# Shaping a minibinder around a phenylalanine of a thioredoxin domain

A phenylalanine sits between a valine and a histidine in a surface loop of our target, a bacterial thioredoxin domain-containing protein. Nearby are a helix bearing an arginine and a loop holding serine, glycine and cysteine. A helical minibinder of 65 residues is modelled across this site. All structures here are predictions, and every verdict on binding is computed from their interfaces rather than measured.

Target sequence: MAFPVLDQFRFHHVLAETPGTALVMFTSEGCGSCGHWKRVLTEYQARHPDLAIFEVDAGHDLALAREFHVFHLPALFLFHNGQFHASVQSEAHLERLRAAIAHALAQPAQEAP

Starting binder: MLSPEKRALLRRFLERKRDYLRRGNMEAAFYDVLIEDSEEGREIFRLMEEFPEEAYDIMEEVLRQ

Computed backbone of the complex, before any changes:
């Protein structure tokens, strides 16, 4: 249950070069719900293999956490065709996440934080 | 900009959480703001949401100590 981890040095160019939809999850040590979220995202990606999923360690990569104004975890952000699209709020549940992603993609891109 | 009084309030909170922040344990640092629903916690959360850049400035200052 591991996703590629992006740090402040790789984040922007990796995402800019990722076609389609990517989901980025900010986590840290001690995040009680993050383990469950990783299990849900693993199952989600098995069903939706076109979704790229990345992780950021918000506790140690303060530059990225600061850039996205992250103060509570997990924080989920959606990128589409290399560009920031939306902050995502969802319960850690397959259908809820699918609906949240679909809803976000149906809206215009939000301004990045 | 945060008023001097609100900046001091936020700084005192973040200083209490320094050990957690140094270990990268953001959830433990902000547990009482997010979970325990106190008047102080609600004010701290509001300040961080309204002034995220100043909150991060203070957090980085606290971590340099």

At the outset, binder residues M26, F30, M48, P52, A55 and Y56 surround that phenylalanine, the target's F71. On the binder's helix 4, E53, D57 and E60 form salt bridges with target R66. On helix 2, E27 lies against target G30 and C31, and L34 against target H72.

Each trial mutates the best design so far, called the reference, and is compared with it. Mutations are always in the binder.

## The face around F71 and R66

Trial 1 makes M48→L, and the predicted effect on binding is favorable. Both side chains pack against target F71 from helix 3. Leucine is similarly hydrophobic but branched and less flexible, so it may hold a suitable shape at less cost. Elsewhere, the backbones of binder M26 and A27's starting counterpart, E27, gain hydrogen bonds to target S28, and binder Y56 meets target H69, suggesting that the whole binder settles a little differently. The L48 design becomes the reference.

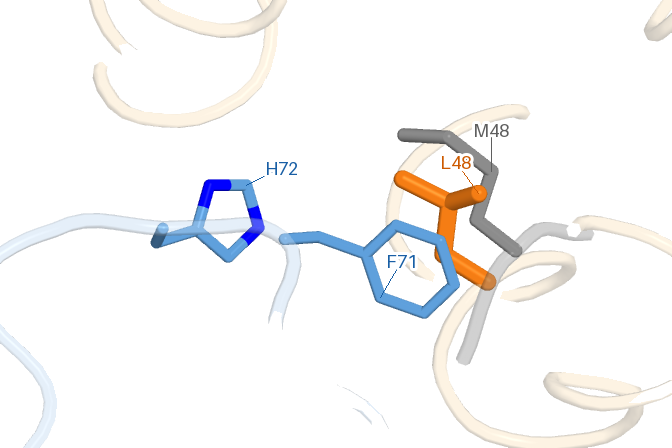
M48→L beside target F71 and H72, with the old side chain in gray, the new one in orange and target residues in blue. Each close-up shows one of several predicted models, with close polar atoms joined by dashes; a bond that most other predictions lack is treated as absent in the text.

Trial 2 combines D57→E/M59→L, and the computed consequence for complex formation is a large loss. In the reference, D57 pairs with target R66 and M59 rests on target F71, both from helix 4. The variant cannot be placed reliably on the target. Both changes look conservative, but glutamate carries its charge farther out, and leucine branches where methionine is slender. Either or both could be responsible, and neither is kept.

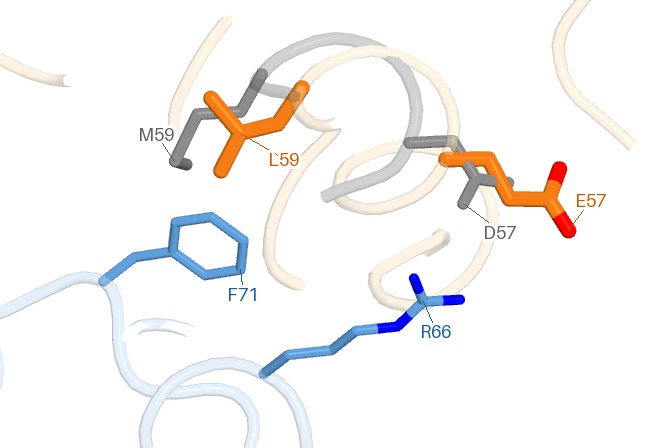
D57→E/M59→L with target R66 and F71.

Should trial 3's P52→M/E53→Y be made, recognition of the target is expected to deteriorate sharply. P52, at the start of helix 4, packs against target H69 and F71, while E53 forms a salt bridge with R66 and a hydrogen bond to H69. The prediction finds no convincing arrangement for the variant. The pair removes a compact, rigid ring and a negative charge together, so their effects cannot be separated. The reference stands.

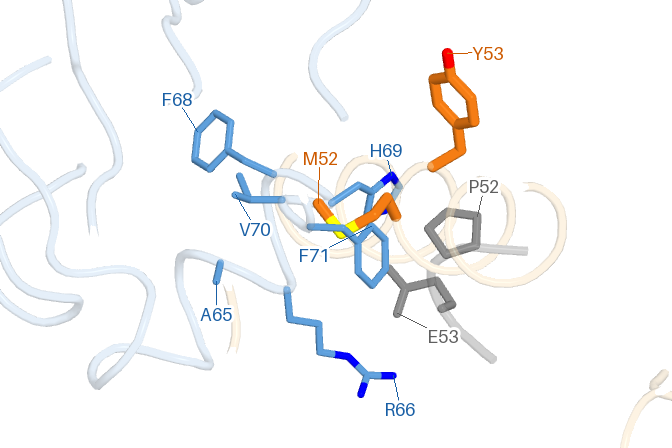
P52→M/E53→Y, with the variant laid onto the earlier design's pose, near target R66, H69 and F71.

In trial 4, Y56→W is predicted to be strongly unfavorable for binding. From helix 4, the tyrosine packs against target A65, R66, H69 and F71 and hydrogen-bonds to the backbone of A65 and V70. Tryptophan keeps much of the packing and reaches L62, but gives up H69 and those hydrogen bonds. Binder E27 finds the backbone of target G32, while the bonds to S28 and the contact of binder M26 with V70 disappear. A larger ring apparently cannot make up for a well-placed hydroxyl, and Y56 stays.

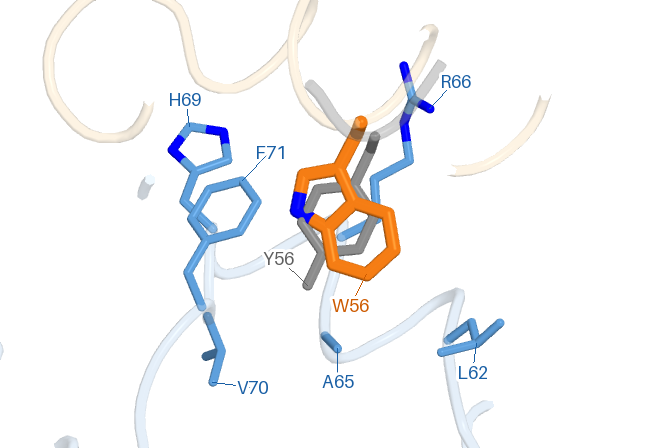
Y56→W among target L62, A65, R66, H69, V70 and F71.

## The cysteine loop and the aromatic center

Trial 5 introduces E27→L, with a large loss in modelled complex formation. E27 lies against target G30 and C31, and its backbone hydrogen-bonds to S28. Leucine retains only the C31 contact. Neighboring M26 also loses its bond to S28 and its packing on V70, and now touches target G59. A branched hydrophobic side chain may fit poorly against this loop, displacing the start of helix 2. The mutation is dropped.

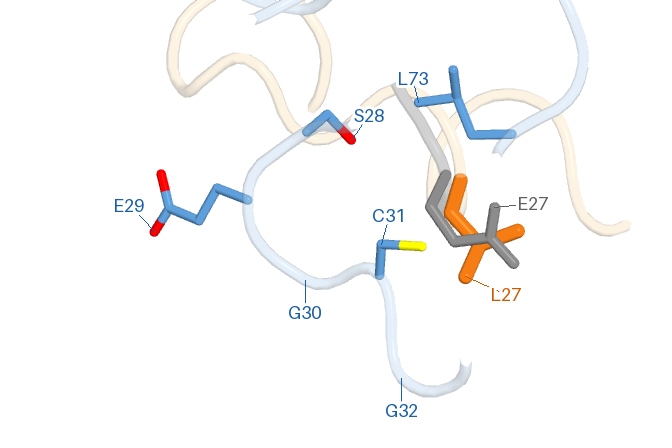
E27→L against the target loop from S28 to G32, with L73 nearby.

With F30→Y in trial 6, recognition is predicted to deteriorate. Either ring packs against target F71 from helix 2, but the added hydroxyl gains no hydrogen bond to the target. Binder E27 loses its bond to S28, F45 leaves H72, and Y56 leaves H69. The likely lesson is that even one extra polar group in a snug hydrophobic spot can shift its neighbors. F30 is retained.

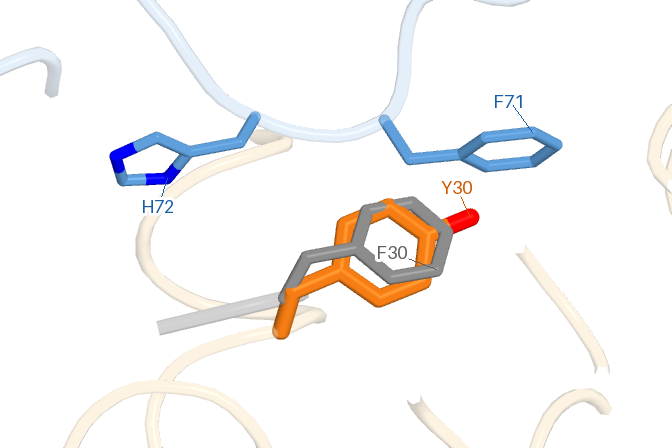
F30→Y next to target F71 and H72.

For L48→Y, trial 7, the computed effect on binding is highly unfavorable. Leucine packs against target F71, whereas the tyrosine variant has no dependable position on the target. Since methionine and leucine both fit here, the space probably suits a medium aliphatic side chain and cannot take a rigid ring with a polar tip. L48 remains.

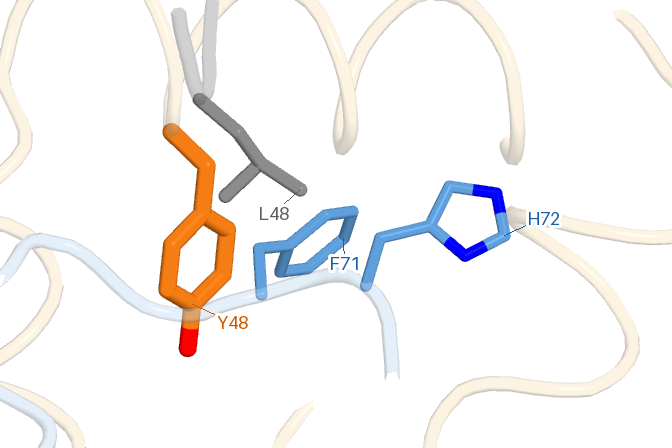
L48→Y beside target F71 and H72.

Trial 8 tests Y56→R, and its predicted consequence for the complex is a heavy loss. The tyrosine's packing and its bonds to the target backbone give way to an uncertain binding mode. Arginine can donate hydrogen bonds, but it lacks the aromatic ring and would bring a positive charge close to target R66. Together with the tryptophan result, this suggests that the site needs tyrosine's particular shape and hydroxyl. The reference is unchanged.

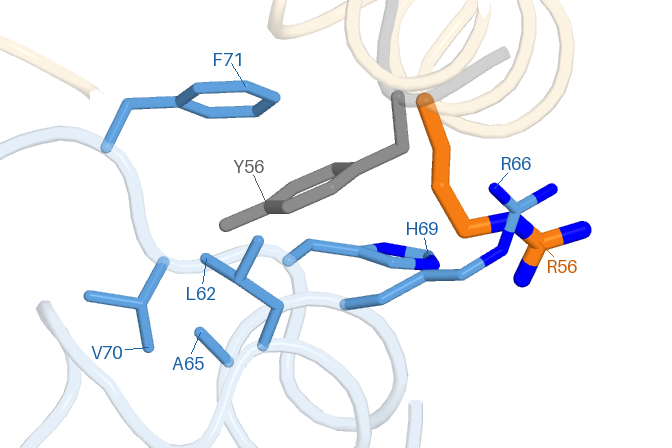
Y56→R, with the variant laid onto the earlier design's pose, near target A65, R66, V70 and F71.

If E27→D is made, as in trial 9, modelled recognition deteriorates. Aspartate keeps the charge and still touches target G30 and C31, yet neither it nor M26 bonds to S28. The contacts of binder F45 with H72 and Y56 with H69 also lapse. Negative charge alone is evidently not enough. Aspartate holds its carboxylate closer to the main chain, which may disturb the backbone's approach to S28. It is not adopted.

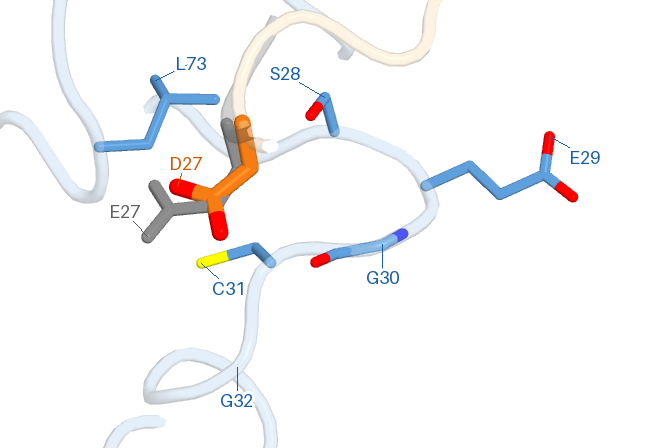
E27→D alongside target S28, G30 and C31.

## The H72 edge

Trial 10 makes F45→Y, which is computed to be favorable for binding. Both rings pack against target H72 from helix 3, and the only other difference is that binder Y56 no longer touches H69. The contacts do not explain the gain, although a hydroxyl may be more at home beside a polar histidine than against F71. Y45 joins L48 in the new reference.

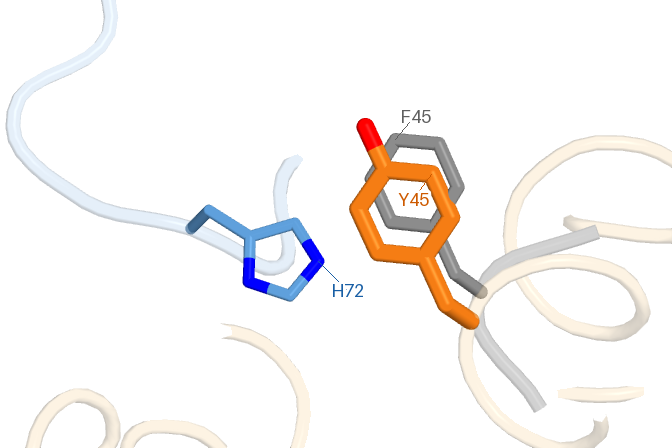
F45→Y with target H72.

L34→D, in trial 11, brings a predicted loss in complex formation. Leucine packs against target H72 from helix 2, but aspartate makes no lasting contact with the target. Binder V33 also leaves H72, and M26 trades V70 and L73 for G59. The short, charged side chain probably removes a hydrophobic support that helps position the helix. L34 is kept.

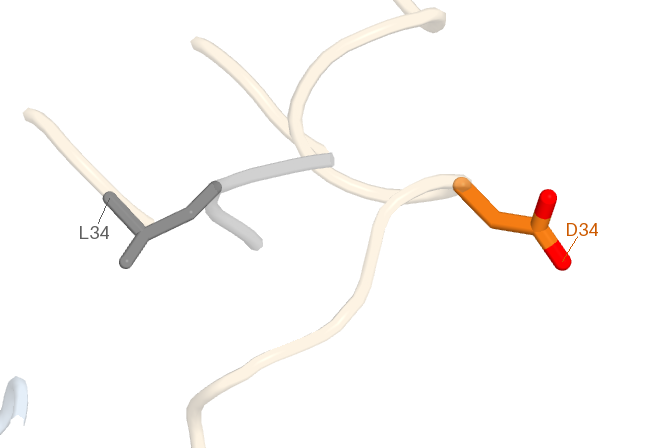
L34→D, with the old binder laid onto the new pose and no target residue close enough to be drawn.

## Helix 4 along R66 and H69

Should E60→K be made in trial 12, recognition is expected to deteriorate severely. E60 forms a salt bridge with target R66, and with lysine the model cannot settle on a bound arrangement. Reversing the charge presumably turns attraction into repulsion, which the remaining acids E53 and D57 fail to offset. The glutamate stays.

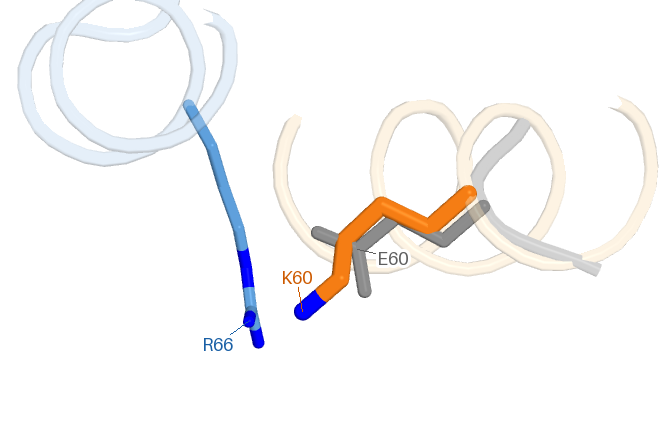
E60→K near target R66.

Trial 13 applies Y56→W to the reference that now carries Y45, and the predicted effect is strongly unfavorable. As before, tryptophan reaches target L62 but forfeits the hydrogen bonds to the backbone of A65 and V70. Binder M26 and E27 lose their bonds to S28, and new ones from binder G24 to S28 and E27 to G32 do not compensate. The repetition supports the idea that the bulkier ring shifts the binder as far away as helix 2. Y56 is retained.

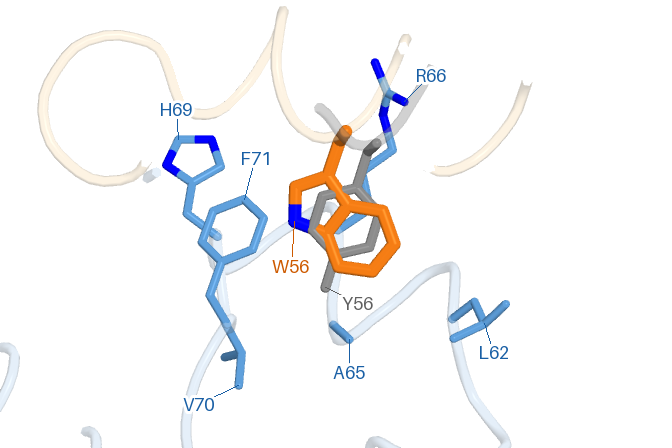
Y56→W surrounded by target L62, A65, R66, H69, V70 and F71.

Trial 14 makes P52→L, and the computed consequence for the complex is a large loss. Proline nestles against target H69 and F71, while the leucine variant yields no trustworthy complex. Proline is compact and well suited to the start of a helix, so leucine may crowd the target or loosen that turn. Changing P52 alone can therefore do great harm, though this does not clear E53→Y in trial 3. The reference stands.

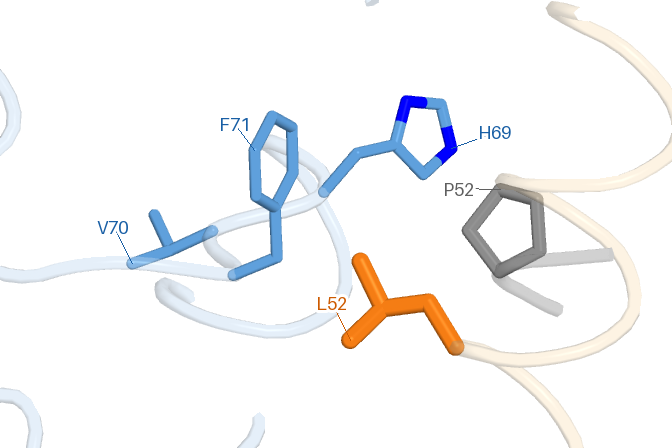
P52→L beside target H69, V70 and F71.

## The rim of the interface and its hydrophobic supports

With Y45→N in trial 15, predicted recognition continues essentially unaltered. Tyrosine packs against target H72, and asparagine hydrogen-bonds to it instead. An aromatic ring is thus not required here, and one kind of contact seems able to replace the other. Both residues carry a polar group that the original phenylalanine lacks. With no clear gain, Y45 stays.

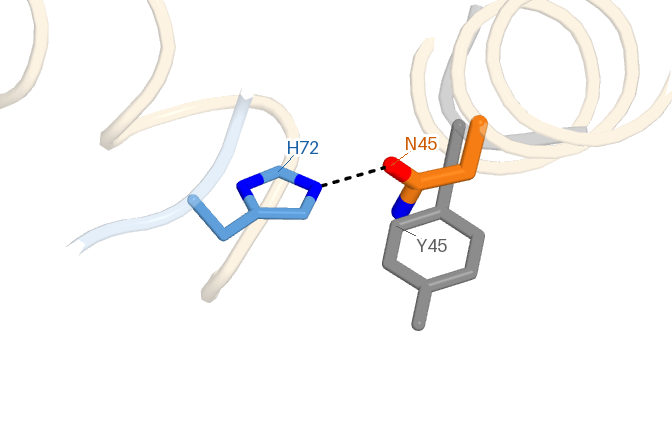
Y45→N next to target H72.

In trial 16, E60→N is modelled as highly unfavorable for binding. The salt bridge to target R66 is gone, and asparagine only grazes L62 and R66. Across the interface, binder M26 loses V70 and F71, and E27 loses its bond to S28. Because a neutral residue fares badly too, repulsion need not be the whole story for lysine. Glutamate's charge and reach appear to matter in themselves, and it is kept.

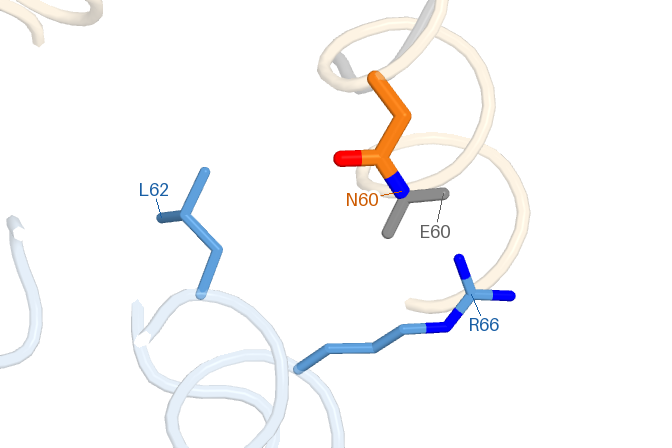
E60→N with target L62 and R66.

Trial 17 makes F30→Y in the Y45 background, giving a large predicted loss in complex formation. The ring still meets target F71, but binder M26 and E27 both lose their bonds to S28, V33 leaves H72, and M26 picks up G59. The penalty is steeper than in trial 6, and again suggests that the hydroxyl nudges helix 2 out of place. F30 remains.

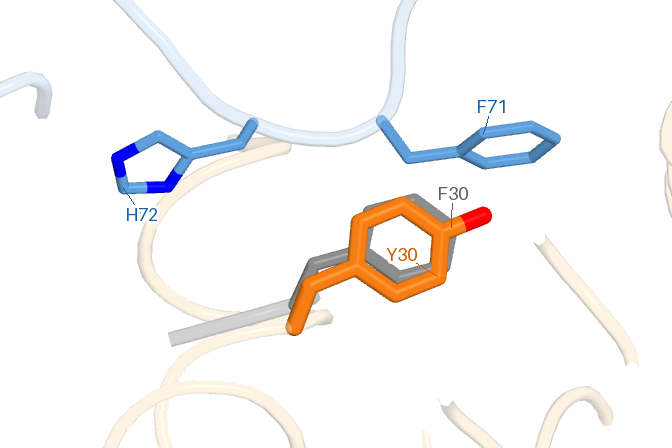
F30→Y against target F71 and H72.

Should L2→I be made, as in trial 18, recognition is expected to stay about the same. This position lies in a loop at the binder's N-terminus, where neither side chain has a persistent contact with the target. Exchanging similar hydrophobic residues there gives the interface little to respond to, and the reference keeps L2.

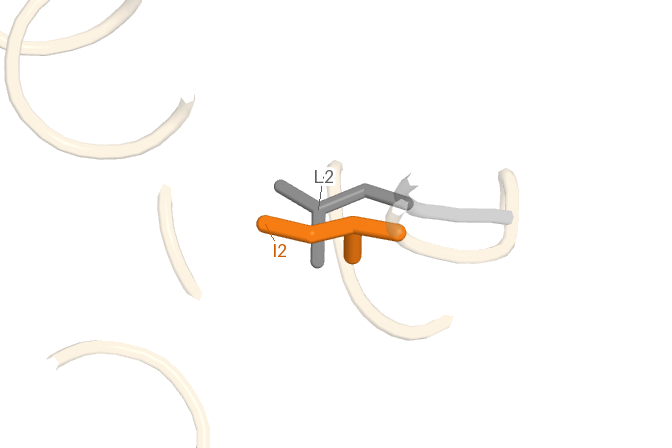
L2→I, with no target residue close enough to be drawn.

Trial 19 combines E27→A/M59→I, and the predicted effect on binding is favorable. Alanine preserves the backbone hydrogen bond to target S28 and the packing on G30 and C31, so those contacts do not need glutamate. Small and helix-friendly, it may sit against the loop more easily than leucine or aspartate. Isoleucine only brushes target F71, where methionine packed, and binder Y56 loses its bond to A65 while keeping the one to V70. The contacts offer no clear cause for the gain, and neither mutation can be credited alone. Both are carried forward.

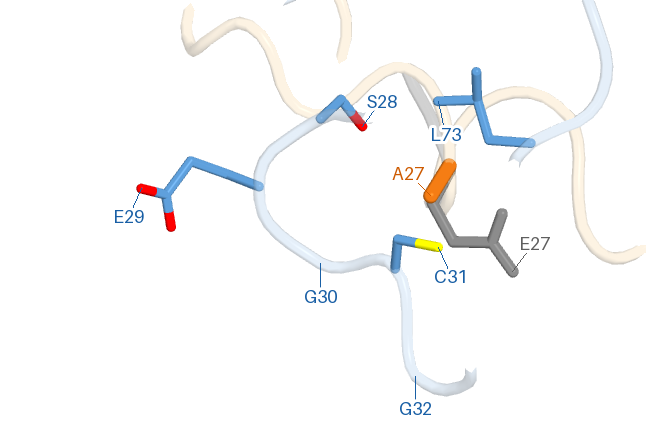
E27→A against target S28, G30 and C31.

## The whole interface

The best design overall carries E27→A/F45→Y/M48→L/M59→I. It is predicted to bind far better than the starting design, and its interface is modelled with confidence.

Final binder: MLSPEKRALLRRFLERKRDYLRRGNMAAAFYDVLIEDSEEGREIYRLLEEFPEEAYDIIEEVLRQ

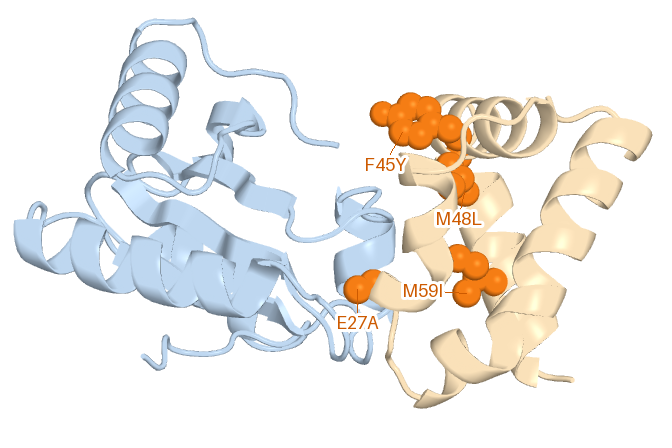
The final complex, with the target in pale blue, the binder in pale orange and side chains that differ from the start as orange spheres.

The predictions favor a closely fitted, mostly hydrophobic pocket for target F71, built from binder M26, F30, L48, P52, A55 and Y56. They prefer phenylalanine without a hydroxyl at 30, a medium aliphatic residue at 48 and proline at 52. At 56 they favor tyrosine, which both packs and hydrogen-bonds to the target backbone. Extra bulk around this pocket is best avoided.

Target R66 is matched by the binder's acidic E53, D57 and E60. The evidence is clearest at 60, where neutralizing or reversing the charge is heavily penalized, while 53 and 57 change only in paired mutations. At target H72, the predictions favor hydrophobic support from binder L34 over aspartate, and accept either tyrosine or asparagine at 45.

Finally, the favored designs keep the backbone of binder residues 26 and 27 within hydrogen-bonding reach of target S28. Glutamate at 27 allows this, as does alanine in the company of I59, whereas leucine and aspartate do not. Overall, the models favor side chains that fit without displacing these backbone contacts or the salt bridges to R66.